# A nanobody interface with a probable nicotinate-nucleotide adenylyltransferase

The starting design was a 123-residue nanobody directed at a probable nicotinate-nucleotide adenylyltransferase from Actinomycetota. Its CDR3 reached in to the target's strands, while CDR1 and CDR2 lay against neighboring loops and helices. All structures were modeled, and every binding effect is a prediction rather than a measurement.

Target: MSLRGSRRFMQPRMRGCRREPRSPGSLPSVSERVGIFGGTFDPIHSAHIAAAKAVRNTLELDRVLLIPAGDPWQKSGRVVADAQARLEMARLAVSGMAGLEVSDIEVLSSEPSITADTLEALAEEGRDLFLILGADAVANMPSWRRLDETRELATIVVVEREGESCVPPGDGWSVEHIKMERFDVSSSLIRERLRQGLPIDGLVPAPTAHYIQEHGLYTQPQ

Starting design: EVQLVESGGGVVQPGRSLRLSCAASGFTLDWYIMHWVRQAPGKGLEWIGNIAYNGYKVYNPSLKSLVTISRDDSTNTLYLQMNSLRAEDTAIYYCARDASGEEFGFDFDPAYWGKGTLVTVSS

The predicted pose of the binder on its target:
């Protein structure tokens, strides 16, 4: 009890270096459990947030990193909002939500994102990675580059919304399954409503809705 | 500028086959997952399937025996072959490009869609 006595005068186990060698592999360690939730987020919406929270709570993850895509859209074509706007909208959406964070790791790249690269960049000793995917993404995994490396780096978390069925990734994968209810929201629905001048209250977190309105995003006619 | 233009629609008799094309410009197919989606009158969108840059295909299980997706990188064109057409296959058919070079996101949300081509199975 008294050891919560501030670290300055109570360091009984001496953590600056390990006071004594321990047997290899004999001591338990507490791994940081990190969810990886990639997407375009154009814009991020309430179903994305609900999925991130459901996975974090069910699997008891320390945090979930939302990773907006930084794909080559900015160089050869485009998503509707640019990468910096999508990054900011995601940051606003999770602001004040414990355990949900945003990483700019893919936005900073000028190359198309490859899952294995993102996972390698986030991998470190003492961290377990959980790659969060919808059923459609899992169905397409055989097309991914360097898939064997992804298998080695992460547990696959399959999020199955009400009414969906998913073919699991197959032998050799560590897999967790999470069920959630279906939300009647998508980024394309939000973009269409904004082009029509319709409200989006309740479809995105309020700070993100405010940002969209302030910057006039998604209001250009087709 | 990214453009997707579907063609090959029209009126066709039940039992016949039809091949739709989607001409892509402003990008090459070699980094993208391309989708076919349809919308029957008064119905929501129905996903048909997709094809990845390396030729790997995924189909809606309810349509798998009726359709084949292919692509030709030399002409930058995506194809949908439909066989044994029925009245319920009457729909507007769209091609769409996924937003990323690898699809690992949570949701289906293609950034670019064609304007569609109407297929009417006459009856």
């Amino acid at each position: 009890m008294s050891l919560r006595g501030s670290r300055r005068f109570m360091q009984p186990r001496m953590r600056g270096c390990r006071r004594e060698p321990r047997s290899p592999g004999s001591l338990p360690s507490v791994s940081e459990r990190v969810g990886i939730f990639g997407g375009t987020f154009d814009p991020i919406h309430s179903a994305h947030i609900a999925a991130a929270k459901a996975v974090r709570n069910t699997l008891e993850l320390d945090r979930v990193l939302l990773i907006p895509a930084g794909d080559p859209w900015q160089k050869s074509g485009r998503v509707v909002a640019d990468a910096q706007a999508r990054l900011e909208m995601a940051r606003l959406a999770v602001s004040g939500m414990a355990g949900l964070e945003v990483s700019d790791i893919e936005v900073l790249s000028s190359e198309p994102s490859i899952t294995a690269d993102t996972l390698e960049a986030l991998a470190e000793e003492g961290r377990d990675l959980f790659l969060i995917l919808g059923a459609d993404a899992v169905a397409n995994m055989p097309s991914w580059r360097r898939l064997d490396e992804t298998r080695e780096l992460a547990t696959i978390v399959v999020v199955e919304r009400e009414g969906e069925s998913c073919v699991p990734p197959g032998d050799g994968w560590s897999v967790e399954h999470i069920k959630m209810e279906r939300f009647d929201v998508s980024s394309s629905l939000i973009r269409e409503r904004l082009r029509q001048g319709l409200p989006i209250d309740g479809l995105v977190p309020a700070p993100t809705a405010h940002y969209i309105q302030e910057h006039g995003l998604y209001t250009q006619p087709q | 500028e990214v453009q997707l233009v579907e063609s090959g629609g029209g009126v066709v008799q039940p039992g016949r086959s039809l091949r739709l094309s989607c001409a892509a410009s402003g990008f090459t197919l070699d980094w993208y997952i391309m989708h076919w989606v349809r919308q029957a009158p008064g119905k929501g969108l129905e996903w048909i399937g997709n094809i990845a840059y390396n030729g790997y295909k995924v189909y809606n299980p309810s349509l798998k025996s009726l359709v084949t997706i292919s692509r030709d990188d030399s002409t930058n064109t995506l194809y949908l072959q439909m066989n044994s057409l029925r009245a319920e296959d009457t729909a507007i058919y769209y091609c769409a490009r996924d937003a990323s070079g690898e699809e690992f996101g949570f949701d289906f949300d293609p950034a670019y869609w064609g304007k569609g081509t109407l297929v009417t199975v006459s009856s």

Numbering is sequential along each chain and follows no antibody scheme. Binder Phe104 packed against target Gly38 and Trp144, and binder Phe106 against a patch including Phe37 and Val159. Binder Asp107 and Asp109 formed salt bridges with target Arg161 and Arg191, respectively. Each design was compared with the baseline, the best design up to that point.

## CDR3 and its flanking contacts

The predicted effect of swapping aspartate 30 to glutamate and aspartate 109 to glutamine was much weaker binding. Binder Asp30 had only grazed target Arg145, whereas Asp109 had paired with target Arg191. Losing that charge pair was a plausible cause, but the design could not be placed reliably and neither swap was isolated.

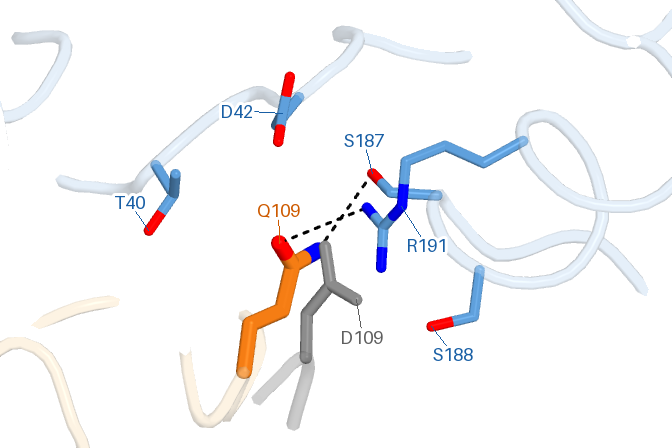
Aspartate 109 to glutamine, with the old side chain gray, the new one orange, and target residues including Asp42 and Arg191 blue. Dashes in these pictures mark polar contacts in a single prediction; the text counts only contacts that most of the models share.

The binder bearing phenylalanine 104 to serine and tyrosine 112 to arginine was predicted to bind about as well as the baseline, which was retained. Ser104 kept target Trp144 but lost Gly38. Position 112 gave up packing on target Trp73 and Arg78 and put a like charge near the latter. The contacts did not explain this tolerance.

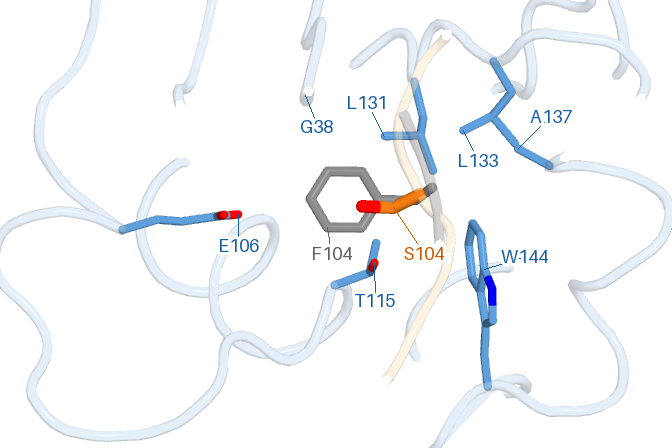
Phenylalanine 104 to serine, with target Gly38 and Trp144.

Taken on its own, glutamate 102 to tryptophan appeared to disfavor modeled binding. The glutamate had hydrogen-bonded to target Thr115 and the Arg145 backbone; the indole instead packed on target Ile36, Gly38, Thr115, Thr118 and Leu131. The pose shifted and binder Phe104 left target Trp144, suggesting that the ring was too bulky.

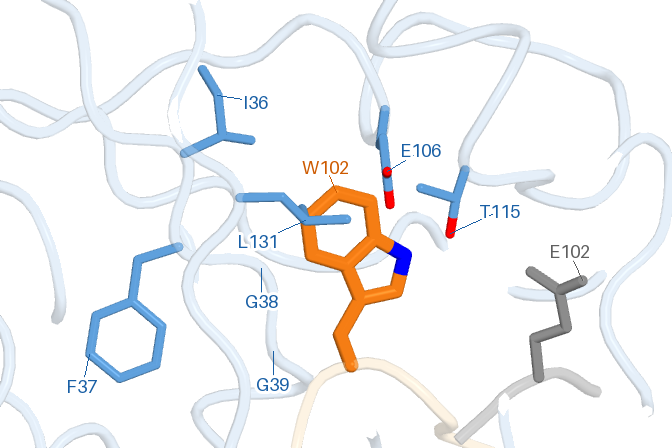
Glutamate 102 to tryptophan near target Ile36, Thr115 and Leu131, with the old binder laid onto the new pose.

With glutamate 102 to leucine and aspartate 107 to glutamate, predicted affinity increased, and both swaps were kept. Leu102 settled against target Gly38, Gly39, Ala69 and Glu106, while binder Glu103 took over the hydrogen bonds to target Thr115. The longer Glu107 traded the salt bridge for hydrogen bonds to target His45, His48 and the Ser187 backbone. Either swap could have supplied the gain.

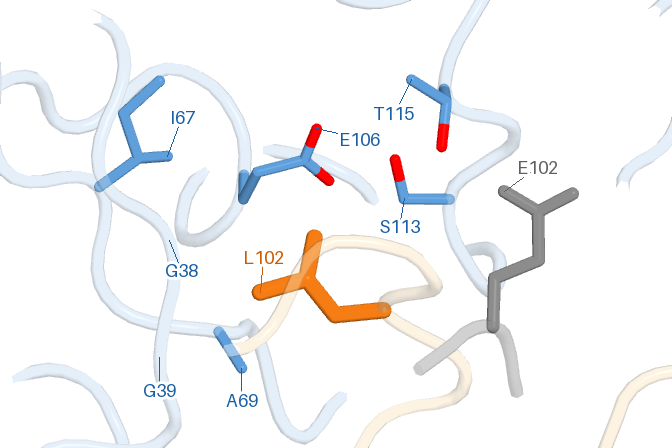
Glutamate 102 to leucine, with target Gly38, Gly39, Ala69 and Glu106.

Set against this baseline, tyrosine 53 to valine with phenylalanine 106 to tyrosine gave far inferior computed binding. Tyr53 had rested on target Ser143 and Arg145, and Phe106 in a largely nonpolar target pocket including Phe37, Leu133 and Val159. A hydroxyl may be costly to bury there, and valine offers less reach, but no dependable pose was available to test either idea.

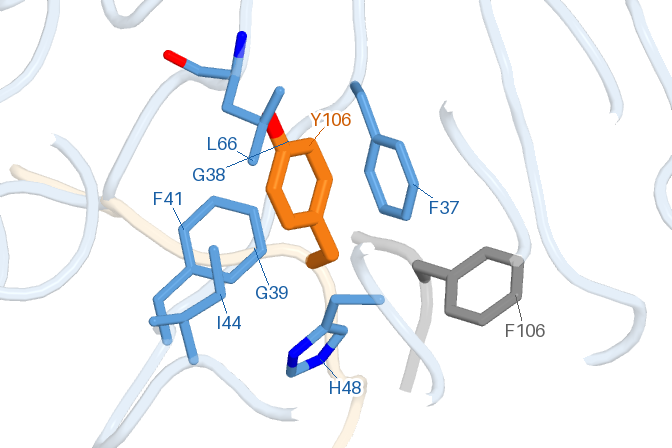
Phenylalanine 106 to tyrosine, laid onto the earlier design's pose near target Phe37, Gly38 and His48.

Put simply, glycine 105 to serine was expected to tighten binding, and it was carried forward. Like the glycine, the serine only brushed the target around Gly38 and Ala137. Its benefit was probably indirect: the backbone of binder Glu103 gained hydrogen bonds to target Ser113 and Trp144, although some packing was lost elsewhere.

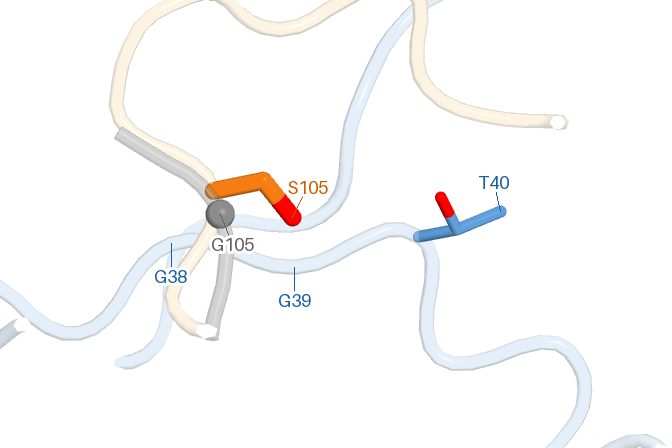
Glycine 105 to serine, with target Gly38, Gly39 and Thr40.

## Around target Trp73, Asn140 and Ser143

The modeled effect of tryptophan 31 to aspartate with tyrosine 53 to arginine was stronger binding, and both entered the baseline. Asp31 kept target Trp73 but lost Pro112. Position 53 moved from target Ser143 and Arg145 onto Trp73, whose aromatic ring can suit a cation. Binder Arg97 also lost its close approach to target Arg78, possibly easing repulsion.

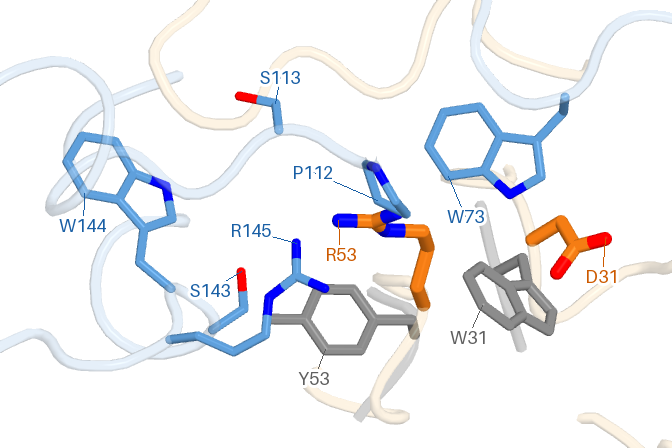
Tryptophan 31 to aspartate and tyrosine 53 to arginine, with target Trp73, Pro112 and Arg145.

A binder bearing aspartate 31 to asparagine and arginine 53 to histidine held about as well as the baseline in the prediction and was not adopted. Asn31 only skimmed target Trp73, and His53 lay lightly against target Ser143 and Arg145. Close packing on Trp73 from these positions therefore seemed dispensable.

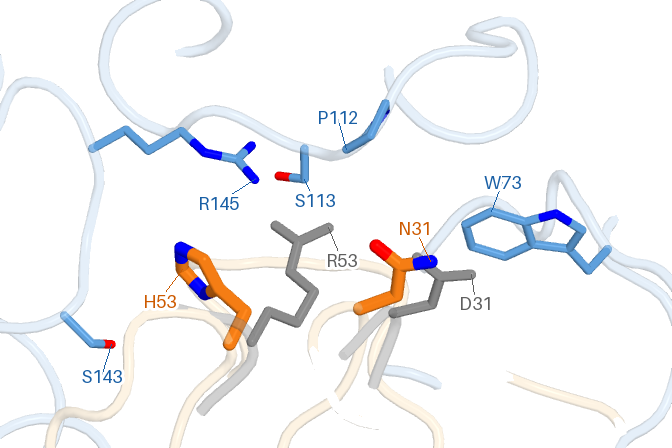
Aspartate 31 to asparagine and arginine 53 to histidine, with target Trp73, Ser143 and Arg145.

By itself, phenylalanine 108 to proline was predicted to disfavor binding. Packing moved from target Asn140 to Asp136, and binder Phe106 lost target Arg161. Proline's constrained backbone may have distorted the loop, outweighing a new hydrogen bond from the binder Pro110 backbone to target Ser188.

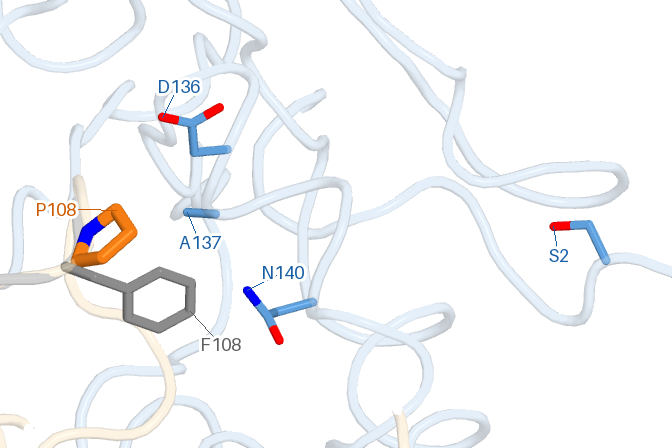
Phenylalanine 108 to proline, with target Asp136 and Asn140.

With arginine 53 to valine, computed affinity fell far below the baseline. The arginine's contact with target Trp73 had no stable replacement, the pose shifted, and binder Asn54 and Tyr56 both left target Ser143. A short, branched residue apparently supported CDR2 less well than tyrosine, arginine or histidine.

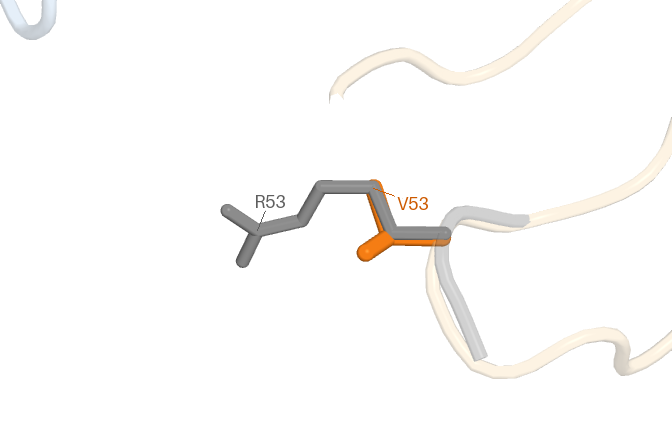
Arginine 53 to valine, with the old binder laid onto the new pose and no target residue near enough to draw.

## The target's strands and their rim

Against the baseline, phenylalanine 106 to valine with aspartate 109 to serine showed far inferior predicted binding. Phe106 had packed among the target's strands, with backbone hydrogen bonds to Gly38 and Gly134, and Asp109 had bridged to target Arg191. Lost nonpolar bulk, lost charge or both could have been responsible, but no reliable pose emerged.

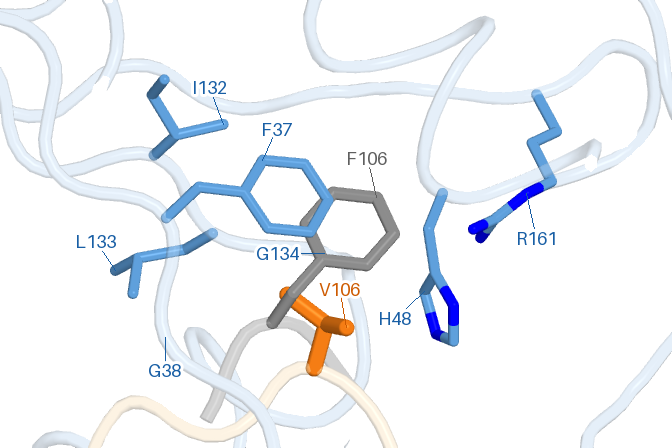
Phenylalanine 106 to valine, with target Phe37, Leu133 and Gly134.

In short, aspartate 31 to phenylalanine with tyrosine 56 to lysine made the modeled binder hold much less tightly. Position 31 still packed on target Trp73, but Lys56 lost the tyrosine's seat on target Pro142 and Ser143, and binder Asn54 also left Ser143. This pointed toward the missing tyrosine ring without isolating it.

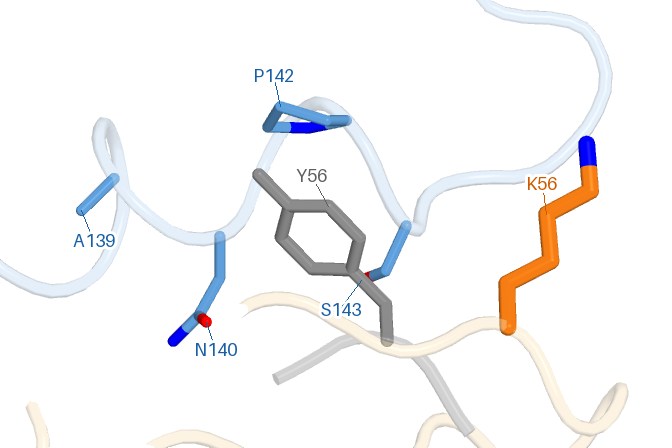
Tyrosine 56 to lysine, with target Pro142 and Ser143.

The expected effect of phenylalanine 104 to leucine with phenylalanine 106 to tyrosine was much weaker binding. Phe104 by now occupied a broad pocket, and leucine lost its contacts with target Ile36, Gly38, Ile67 and Trp144. Tyr106 kept the backbone hydrogen bonds but brought a hydroxyl into nonpolar surroundings. Both underfilling and buried polarity may have contributed.

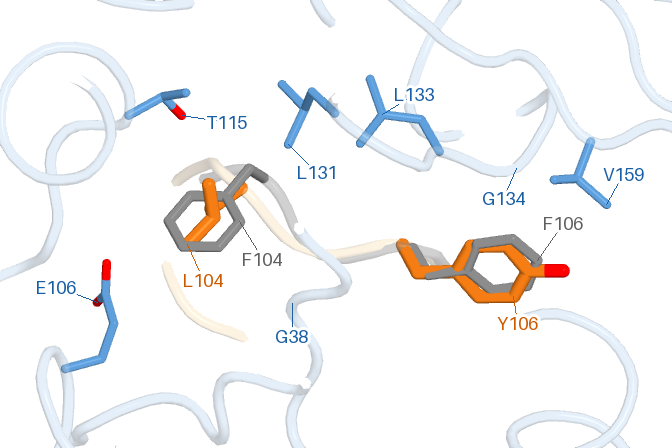
Phenylalanine 104 to leucine and phenylalanine 106 to tyrosine, with target Thr115, Leu131 and Val159.

The binder bearing glycine 101 to alanine and proline 110 to leucine was predicted to bind better and became the baseline. Both positions remained in glancing contact, 101 with target Trp73 and Ser113, and 110 with target Arg191. Binder Tyr112 gained packing on target Val79, suggesting a loop adjustment; direct contacts explained little.

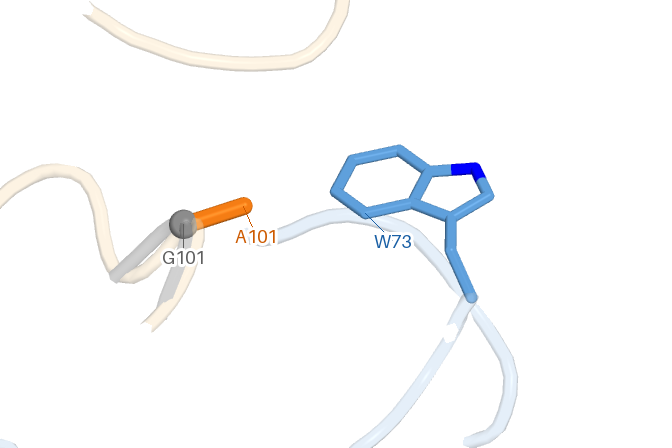
Glycine 101 to alanine, with target Trp73.

Taken together, leucine 102 to tyrosine and phenylalanine 104 to threonine appeared to disfavor computed binding. Tyr102 exchanged target Gly38, Gly39 and Glu106 for Gly70, Trp73 and Ser113. Thr104 hydrogen-bonded to target Glu106 and Thr115 but surrendered most of the ring's packing, which the new polar contacts seemingly did not repay.

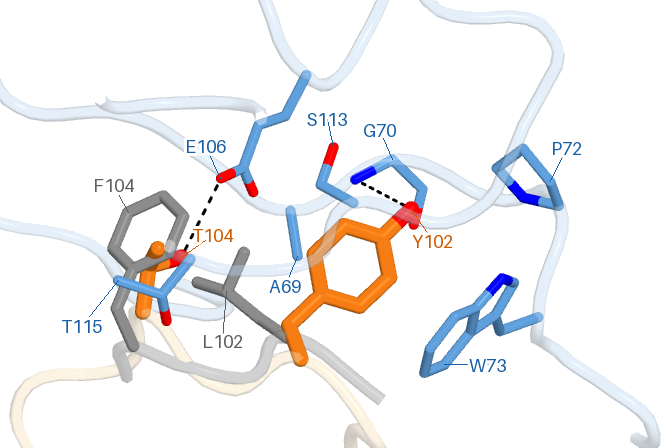
Leucine 102 to tyrosine and phenylalanine 104 to threonine, with target Gly70, Trp73, Glu106 and Thr115.

With tyrosine 56 to histidine, predicted affinity decreased. Histidine still lay on target Pro142 and Ser143, though its smaller, more polar ring may have covered them less well. Farther away, binder Ala99 and Ser100 lost target Thr40, so the cause was not clearly local.

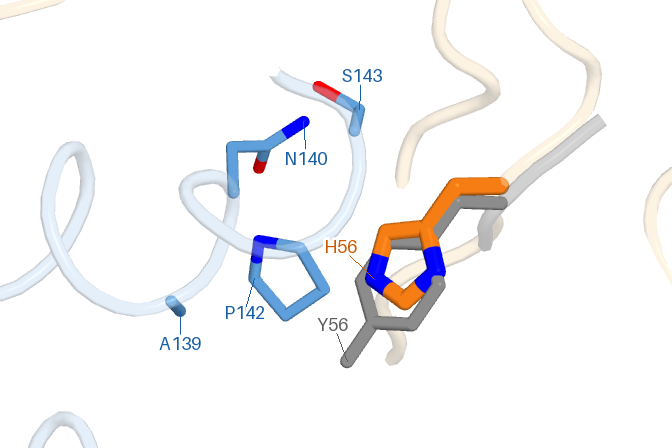
Tyrosine 56 to histidine, with target Pro142 and Ser143.

Compared with the baseline, aspartate 31 to methionine with aspartate 109 to glutamine gave inferior modeled binding. Met31 kept target Trp73, while Gln109 packed on target Thr40 without the Arg191 salt bridge. That bridge was plausibly worth more than relief from the like charge of target Asp42, although the swaps were not separated.

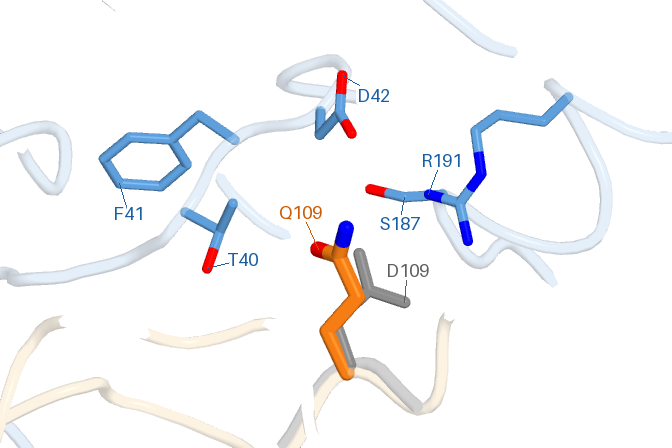
Aspartate 109 to glutamine, with target Thr40, Asp42 and Arg191.

## The whole interface

The best design was predicted to bind far better than the start, with a confidently modeled interface. It carried tryptophan 31 to aspartate, tyrosine 53 to arginine, glycine 101 to alanine, glutamate 102 to leucine, glycine 105 to serine, aspartate 107 to glutamate and proline 110 to leucine.

Final design: EVQLVESGGGVVQPGRSLRLSCAASGFTLDDYIMHWVRQAPGKGLEWIGNIARNGYKVYNPSLKSLVTISRDDSTNTLYLQMNSLRAEDTAIYYCARDASALEFSFEFDLAYWGKGTLVTVSS

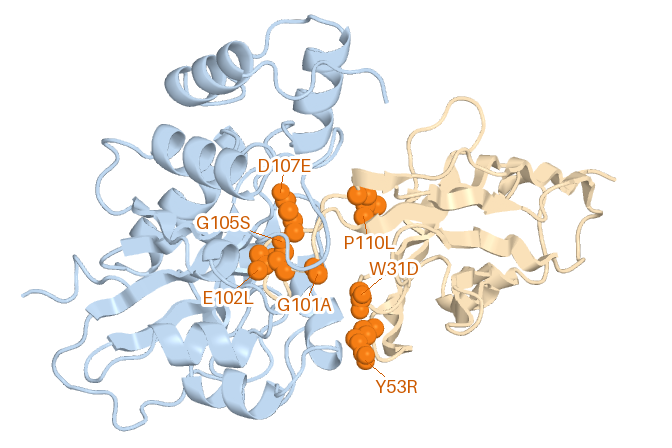
The final complex, with the target pale blue, the binder pale orange and side chains that differ from the start as orange spheres.

The predictions favored a CDR3 with a nonpolar center: leucine at 102 and phenylalanines at 104 and 106, although serine at 104 was tolerated in an early paired swap. Around it they favored acidic side chains, with binder Glu103 meeting target Thr115, Glu107 meeting target His48 and Arg161, and Asp109 meeting target Arg191. Single swaps supported serine at binder position 105, phenylalanine at 108, tyrosine at 56 and arginine over valine at 53.

The predictions argued against tryptophan at 102, proline at 108, valine at 53 and histidine at 56. Replacing binder Phe106 or neutralizing Asp109 also always accompanied weaker predicted binding, though that evidence came only from paired swaps.